# Redesigning a nanobody against a Bacteroidota acylphosphatase

Target acylphosphatase: MLRHYNITVKGRVQGVAFRFNAQAEASKLDLTGYVKNLADGDVYIEAEGDEEKINKFINWCYVGPRLAQVQEVIAEESETKGFQTFELKR

Starting nanobody (both chains numbered sequentially): QVQLQESGGGLVQAGGSLRLSCAASGISIRGQIVAWYRQTPGKQRERIAIIMYRDVKKYVDSVKGRFTISRDDAKNTMYLQMNSLIPEDTAVYYCNLIALYRGRLGHFWGRGTQVTVSS

Co-folded model of the target and the binder:
């Protein structure tokens, strides 16, 4: 069943290739949606797909790429939007 | 209702070993982040061992080489093997589960088990 989660990643997570690596991980997990940097320093993600695969993606977000210092991950389900790809947004 | 319950704590002499267990009910631990924390009176709870994505295990320096976190998903249970115990390991030990539950990412905690290491 298609599920949708809004995900916020807090910490030293911008300028560490977080978005590039998140796109790669989401694609490996057959997820659609997008990842973007927020003005407050957070990384924001909307992810759609199988809930088990979204859970694996969220678990990856707690680790992040090697240079990231992830302090907190917040995730909440919302209505599906029907994304076709997983986009890296600037 | 999600519940985590630790067992296996107690009094042990320095140099000894102890194995803690944490059984989960109301949720599966399969594929989830699991961890052990400890707390001494007057200090903040410290994460000492964690199993992360792709079974990556991490430990704080004070326990590395002496403690081993593990899990048995079929029994819905996580473990902490504690070897070469020293009095500084005396603390209440808590298991922790990070999991999606009812549409949110949550932290679930056990009630804690006392470990006392005597010299």
């Amino acid at each position: 069943m298609l599920r949708h989660y809004n995900i916020t990643v807090k910490g030293r997570v911008q300028g560490v290739a977080f978005r590039f690596n998140a796109q790669a991980e989401a694609s490996k997990l057959d997820l659609t949606g997008y990842v973007k940097n927020l003005a407050d320093g957070d990384v924001y993600i909307e992810a759609e797909g199988d809930e088990e695969k979204i859970n694996k993606f969220i678990n990856w977000c707690y680790v992040g790429p090697r240079l990231a210092q992830v302090q907190e991950v917040i995730a909440e389900e919302s209505e599906t939007k029907g994304f076709q790809t997983f986009e890296l947004k600037r | 209702q999600v519940q985590l319950q630790e067992s296996g704590g107690g009094l042990v002499q320095a140099g000894g070993s102890l194995r803690l267990s944490c059984a989960a009910s109301g949720i599966s631990i399969r594929g989830q982040i699991v961890a052990w924390y400890r707390q001494t009176p007057g200090k903040q709870r410290e994460r000492i061992a964690i199993i992360m994505y792709r079974d990556v295990k991490k430990y704080v320096d004070s326990v590395k080489g002496r403690f081993t976190i593990s899990r048995d998903d079929a029994k819905n249970t996580m473990y902490l093997q504690m070897n070469s115990l020293i009095p500084e390991d005396t603390a209440v030990y808590y298991c922790n589960l990070i999991a999606l539950y009812r549409g949110r990412l949550g932290h679930f905690w056990g009630r804690g088990t006392q470990v006392t290491v005597s010299s």

All structures and binding effects described here were computed, not measured.

## CDR3 and CDR2

The first trial combined Y53->F in the binder's CDR2 with L105->A in CDR3. After these swaps, predicted affinity was far lower. Y53 had hydrogen-bonded to target E25, and L105 had nestled against target I58, Y62, V73 and A75. The variant could not be placed reliably, and either the missing hydroxyl or the lost bulk could have been responsible.

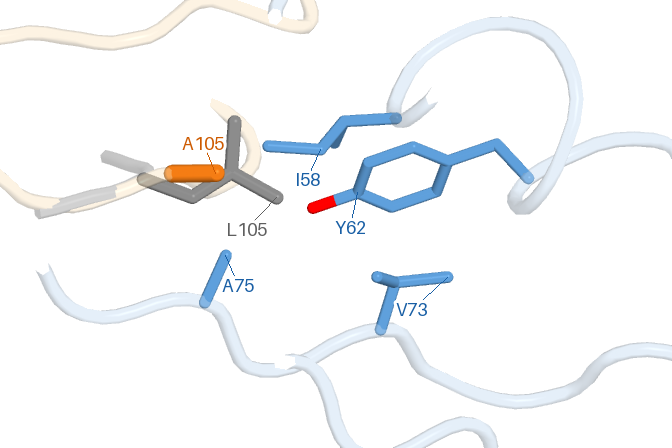
L105->A near target I58, Y62, V73 and A75, with the old side chain gray, the new one orange and target residues blue. Each close-up shows one of several predicted models, with close polar atoms joined by dashes; only those that persist from model to model count as bonds in the text.

Next came I98->V in CDR3. All told, this variant was predicted to bind no differently from the current lead, still the starting design. Valine kept isoleucine's contact with target Y62, so the extra carbon appeared dispensable.

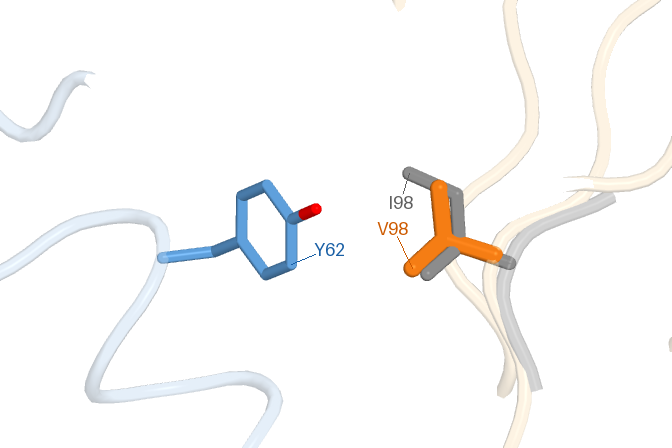
I98->V beside target Y62.

Trial 3 paired I98->F with R104->L. The modelled hold on the target was much looser. Phenylalanine still met target Y62, but leucine could not reproduce arginine's salt bridge to target E76, and binder L105 lost contact with Y62. Charge loss and crowding were both plausible causes.

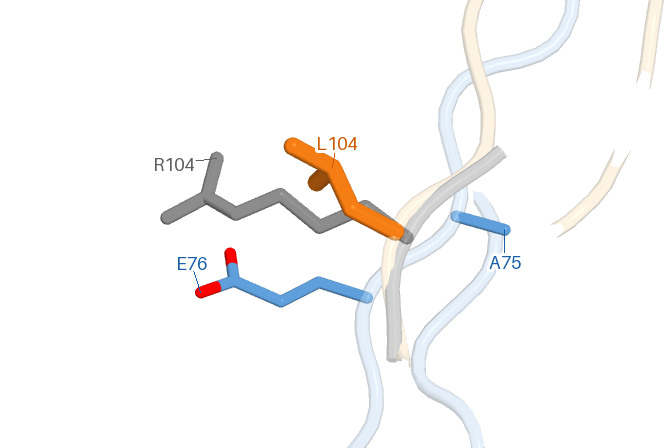
R104->L near target A75 and E76.

Trial 4 tested M52->P in CDR2 with G106->R in CDR3. The predicted verdict was a gain, making this the current lead. Methionine had touched target Y62 and V63, whereas proline touched only V63, and neither residue at 106 made steady contact. Other contacts also disappeared, so the interface offered no explanation, although proline might have stiffened its loop.

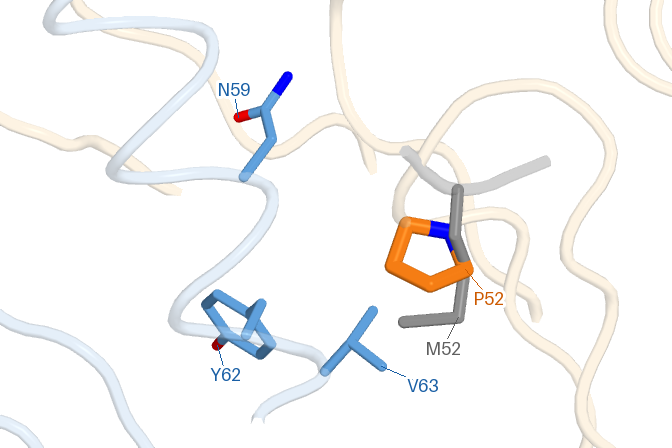
M52->P near target N59, Y62 and V63.

With L105->G in place, the binder was predicted to fall far behind the current lead. No dependable binding arrangement emerged. Glycine removed the side chain that had covered hydrophobic target residues, and its flexibility may have undermined the backbone hydrogen bond to target A75.

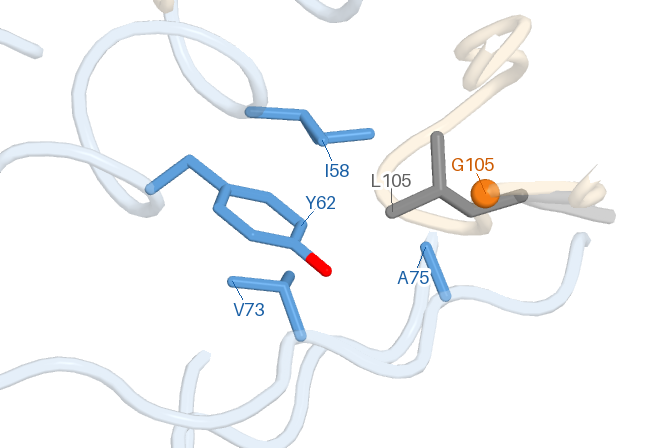
L105->G laid onto the earlier design's pose, with target I58, Y62, V73 and A75.

## CDR1 and CDR2 along the target's helical face

After I33->V in CDR1, computed affinity was about the same. The shorter side chain kept target N59 but no longer reached Y62, while binder Q32 regained a hydrogen bond to target N55, perhaps in compensation.

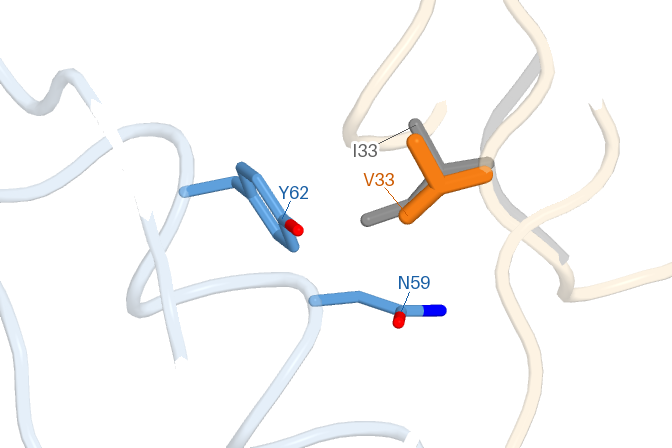
I33->V beside target N59 and Y62.

The K58->F variant, altered in CDR2, was also expected to bind much like the current lead. Lysine had only grazed target V63. Phenylalanine rested against it, but the added contact brought no evident benefit.

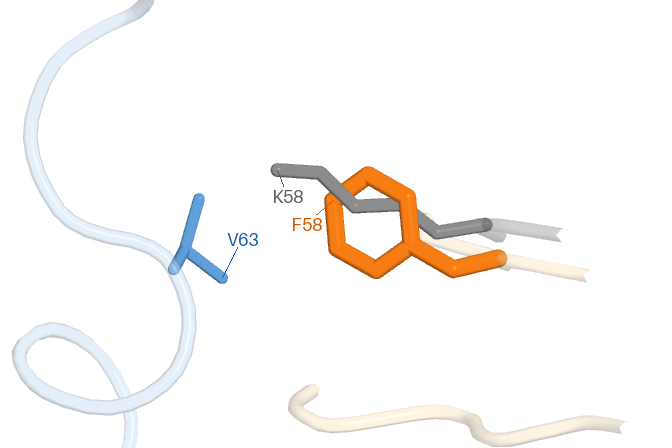
K58->F beside target V63.

The next swap was Q32->N in CDR1. The predicted hold was tighter, and the variant became the current lead. Glutamine had brushed target N55, and the shorter asparagine brushed both N55 and N59. Binder Y53 gained contacts with target W60 and V63, suggesting an indirect benefit from how the neighbouring loops settled.

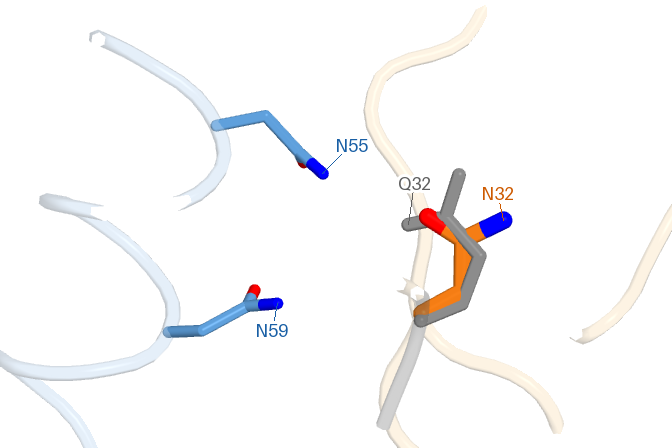
Q32->N near target N55 and N59.

Trial 9 tried K58->I, and the computed verdict was neutral. Isoleucine only skimmed target Y62 and V63. Framework residue R47 of the binder gained a hydrogen bond to the backbone of target V70, but the swap was not kept.

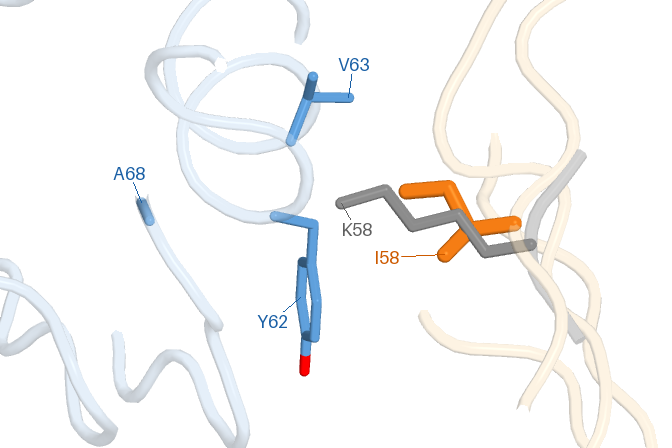
K58->I near target Y62, V63 and A68.

## CDR3 and its neighbours across helix and strand

With L100->Q in CDR3, the binder was predicted to underperform the current lead by a wide margin. Leucine had lain against target Y5, N55 and I58. Glutamine hydrogen-bonded to Y5 and N55 but left I58, and binder G31 lost its backbone hydrogen bond to N55. The new bonds probably could not repay the cost of stripping water from an amide and giving up hydrophobic contact.

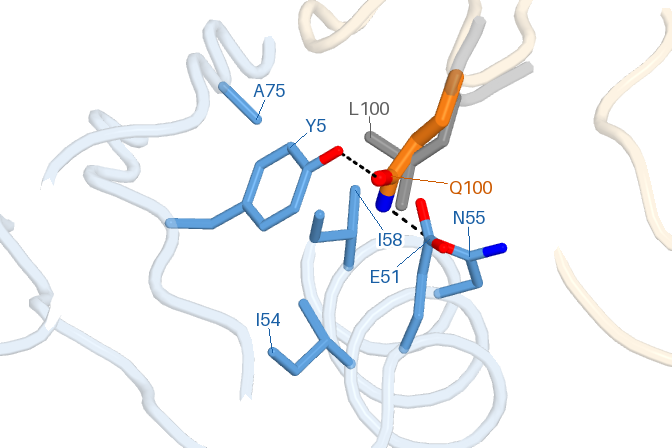
L100->Q among target Y5, N55 and I58.

After P52->E, L100->M and L105->I together, predicted affinity was far lower. The complex could not be modelled with confidence. A charge had replaced proline beside hydrophobic target V63, and both leucines flanking target I58 had changed shape, so no single swap could be blamed.

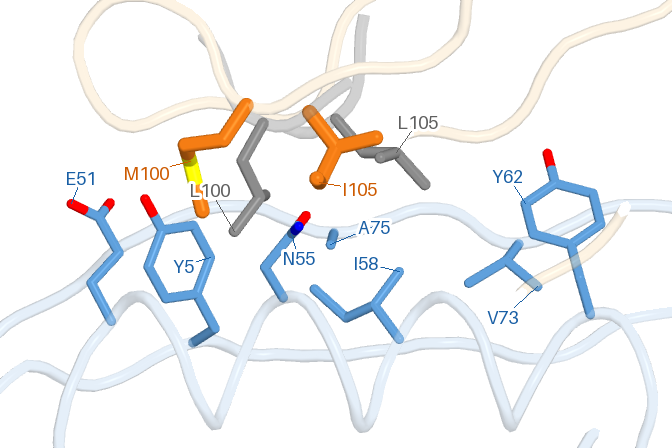
L105->I and L100->M laid onto the earlier design's pose, around target Y5, N55, I58 and Y62.

Trial 12 combined Y53->V and L105->F. All told, the variant was predicted to bind far more weakly. Phenylalanine kept leucine's contacts and added target Y62. Valine, however, lost tyrosine's hydrogen bond to target E25 and its contact with W60. That seemed the likelier cause, though phenylalanine was never tested alone.

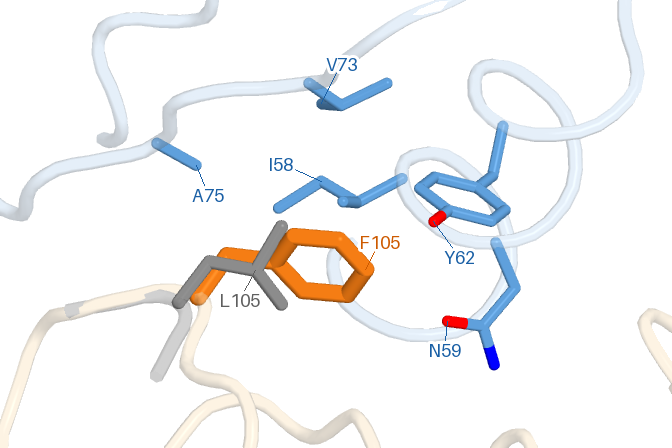
L105->F near target I58, Y62, V73 and A75.

The swaps in trial 13 were I33->L and P52->F. The modelled hold was looser. Leucine kept target N59 and Y62, and phenylalanine touched Y62 as well as V63, while binder Y53 lost V63. The ring may have displaced its neighbour, but the two swaps' effects could not be separated.

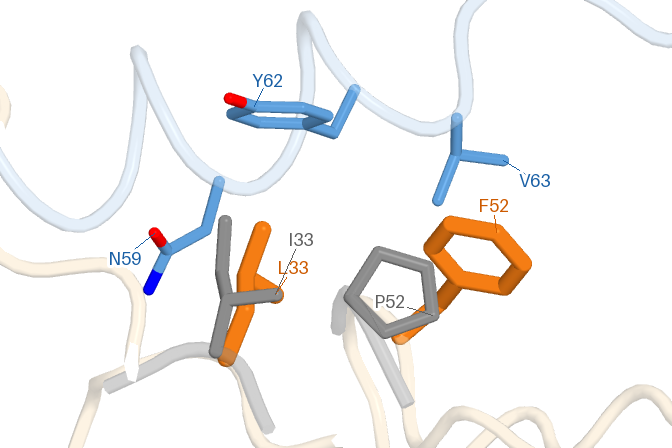
I33->L and P52->F beside target N59, Y62 and V63.

Trial 14 brought together I33->V, I98->E and G103->L. The predicted verdict was a large loss. Valine again gave up target Y62, glutamate added a hydrogen bond to that tyrosine, and leucine kept glycine's backbone bond to target E77 while adding side-chain contact. Since I33->V had been neutral earlier, suspicion fell on burying a charge at 98 or restricting the backbone at 103.

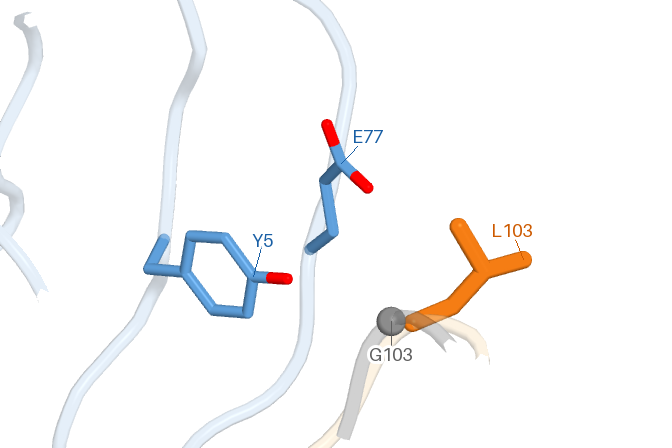
G103->L near target Y5 and E77.

## The loops around target Y62 and V63

With I33->V, V56->I and K58->I in place, the binder was predicted to outperform the current lead, which it replaced. Binder I56 sat against target V63, which valine had scarcely reached. V33 kept target N59 and Y62, and binder I58 grazed Y62. The binder's I50 and P52 also gained Y62, and R47 bonded to the backbone of target V70. The swaps at 33 and 58 had each been neutral on earlier leads, pointing to V56->I or to the combination.

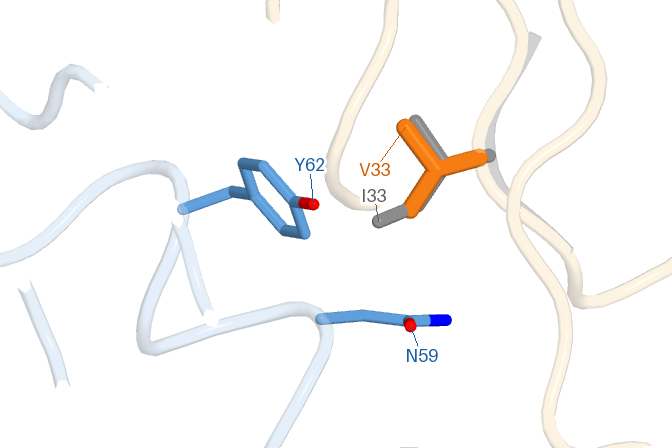
I33->V beside target N59 and Y62.

After P52->I, computed affinity was far lower. Isoleucine kept target V63 but lost Y62. Binder I56 also left V63, and R47 lost its hydrogen bonds to the backbone of target V70 and Q71. Proline's compact, rigid ring had probably helped keep these neighbours in position.

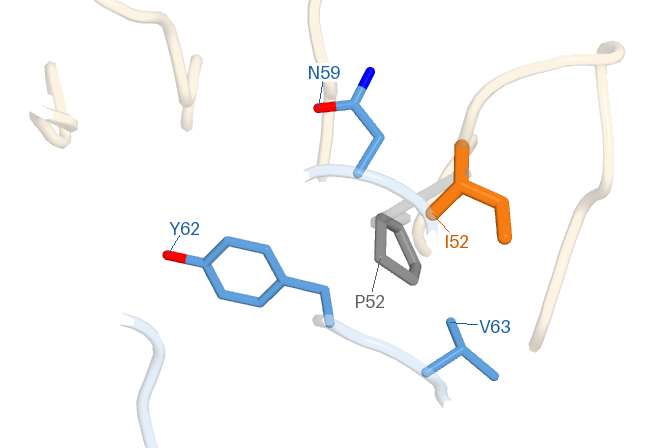
P52->I near target N59, Y62 and V63.

## The binder's contacts with target E25, N55 and I58

Trial 17 joined Y53->F to L100->M. All told, this variant was expected to bind much more weakly. Phenylalanine stayed against target N59 and W60 but had no hydroxyl for E25. Methionine retained only target Y5 among leucine's three partners, and binder G31 lost its hydrogen bond to target N55.

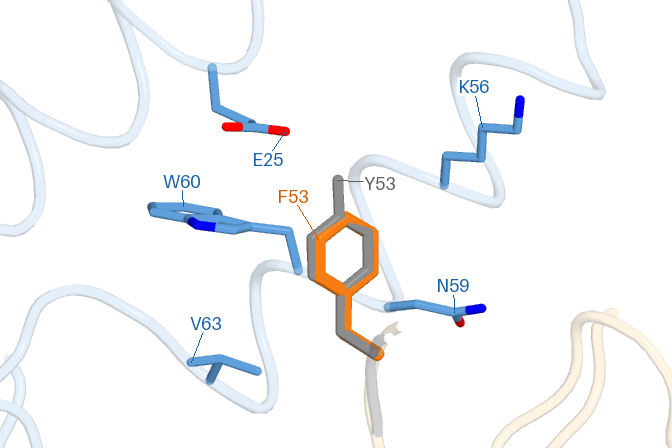
Y53->F near target E25, N59 and W60.

Trial 18 made three CDR3 swaps: L100->V, G103->V and R104->A. The predicted hold was far looser. V100 fell short of target I58, and A104 could form no salt bridge with target E76, although V103 kept the backbone bond to target E77. Any of the three could have contributed.

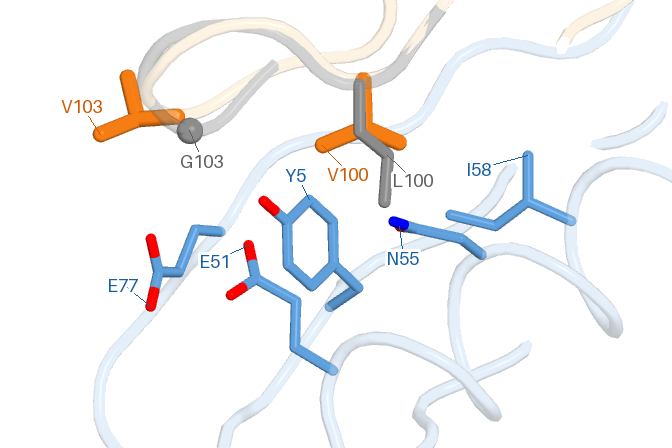
L100->V and G103->V near target Y5, N55, I58 and E77.

Trial 19 tested L100->M alone, and the computed verdict was a loss. Methionine again touched target Y5 but missed N55 and I58, suggesting that leucine's shape mattered as well as its hydrophobicity. The drop was smaller than in trial 17, which implied that removing the Y53 hydroxyl had carried a cost of its own.

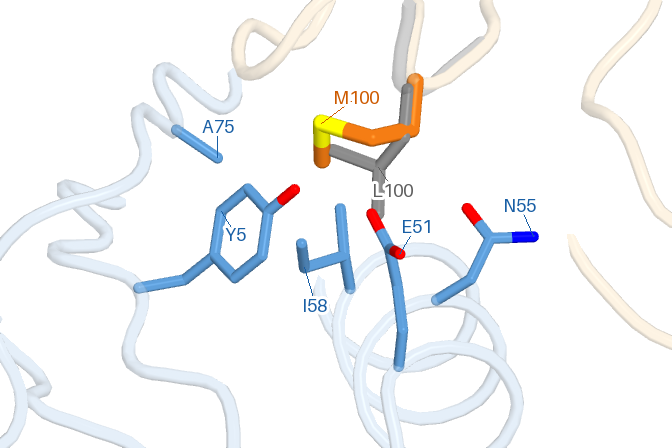
L100->M among target Y5, N55 and I58.

## What this target wants from a binder

The best design came from trial 15 and carried Q32->N, I33->V, M52->P, V56->I, K58->I and G106->R. It was predicted to bind far better than the start, with a confidently modelled interface.

Final nanobody: QVQLQESGGGLVQAGGSLRLSCAASGISIRGNVVAWYRQTPGKQRERIAIIPYRDIKIYVDSVKGRFTISRDDAKNTMYLQMNSLIPEDTAVYYCNLIALYRGRLRHFWGRGTQVTVSS

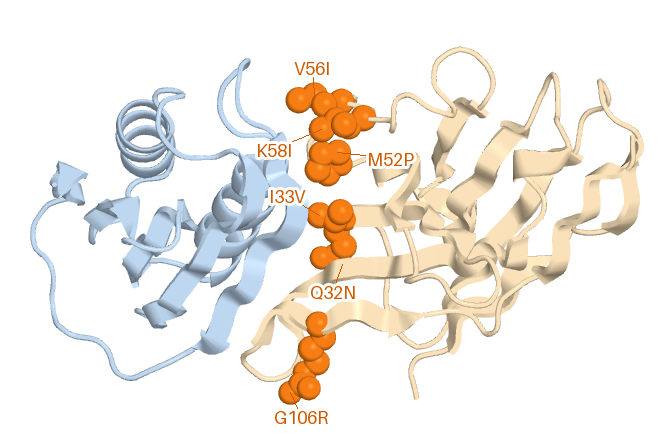
The final complex, with the target pale blue, the binder pale orange and side chains that differ from the start as orange spheres.

The predictions favored leucine at binder positions 100 and 105, on either side of target I58, with CDR3's backbone bonded to target A75 and E77. They favored tyrosine at 53, whose hydroxyl reached target E25. Glycine at 103 and arginine at 104, the partner of target E76, also looked worth keeping, though each was changed only alongside other swaps.

Around target Y62 and V63, the models preferred modest hydrophobic side chains at binder positions 33, 50, 56 and 98, with proline at 52. Asparagine suited 32, while 58 tolerated varied chemistry.

The predictions argued against removing the side chain at 105, making 100 polar, replacing P52 or dropping the Y53 hydroxyl. Extra hydrogen bonds and larger side chains gave no assurance of a predicted gain, particularly when existing contacts were lost in exchange.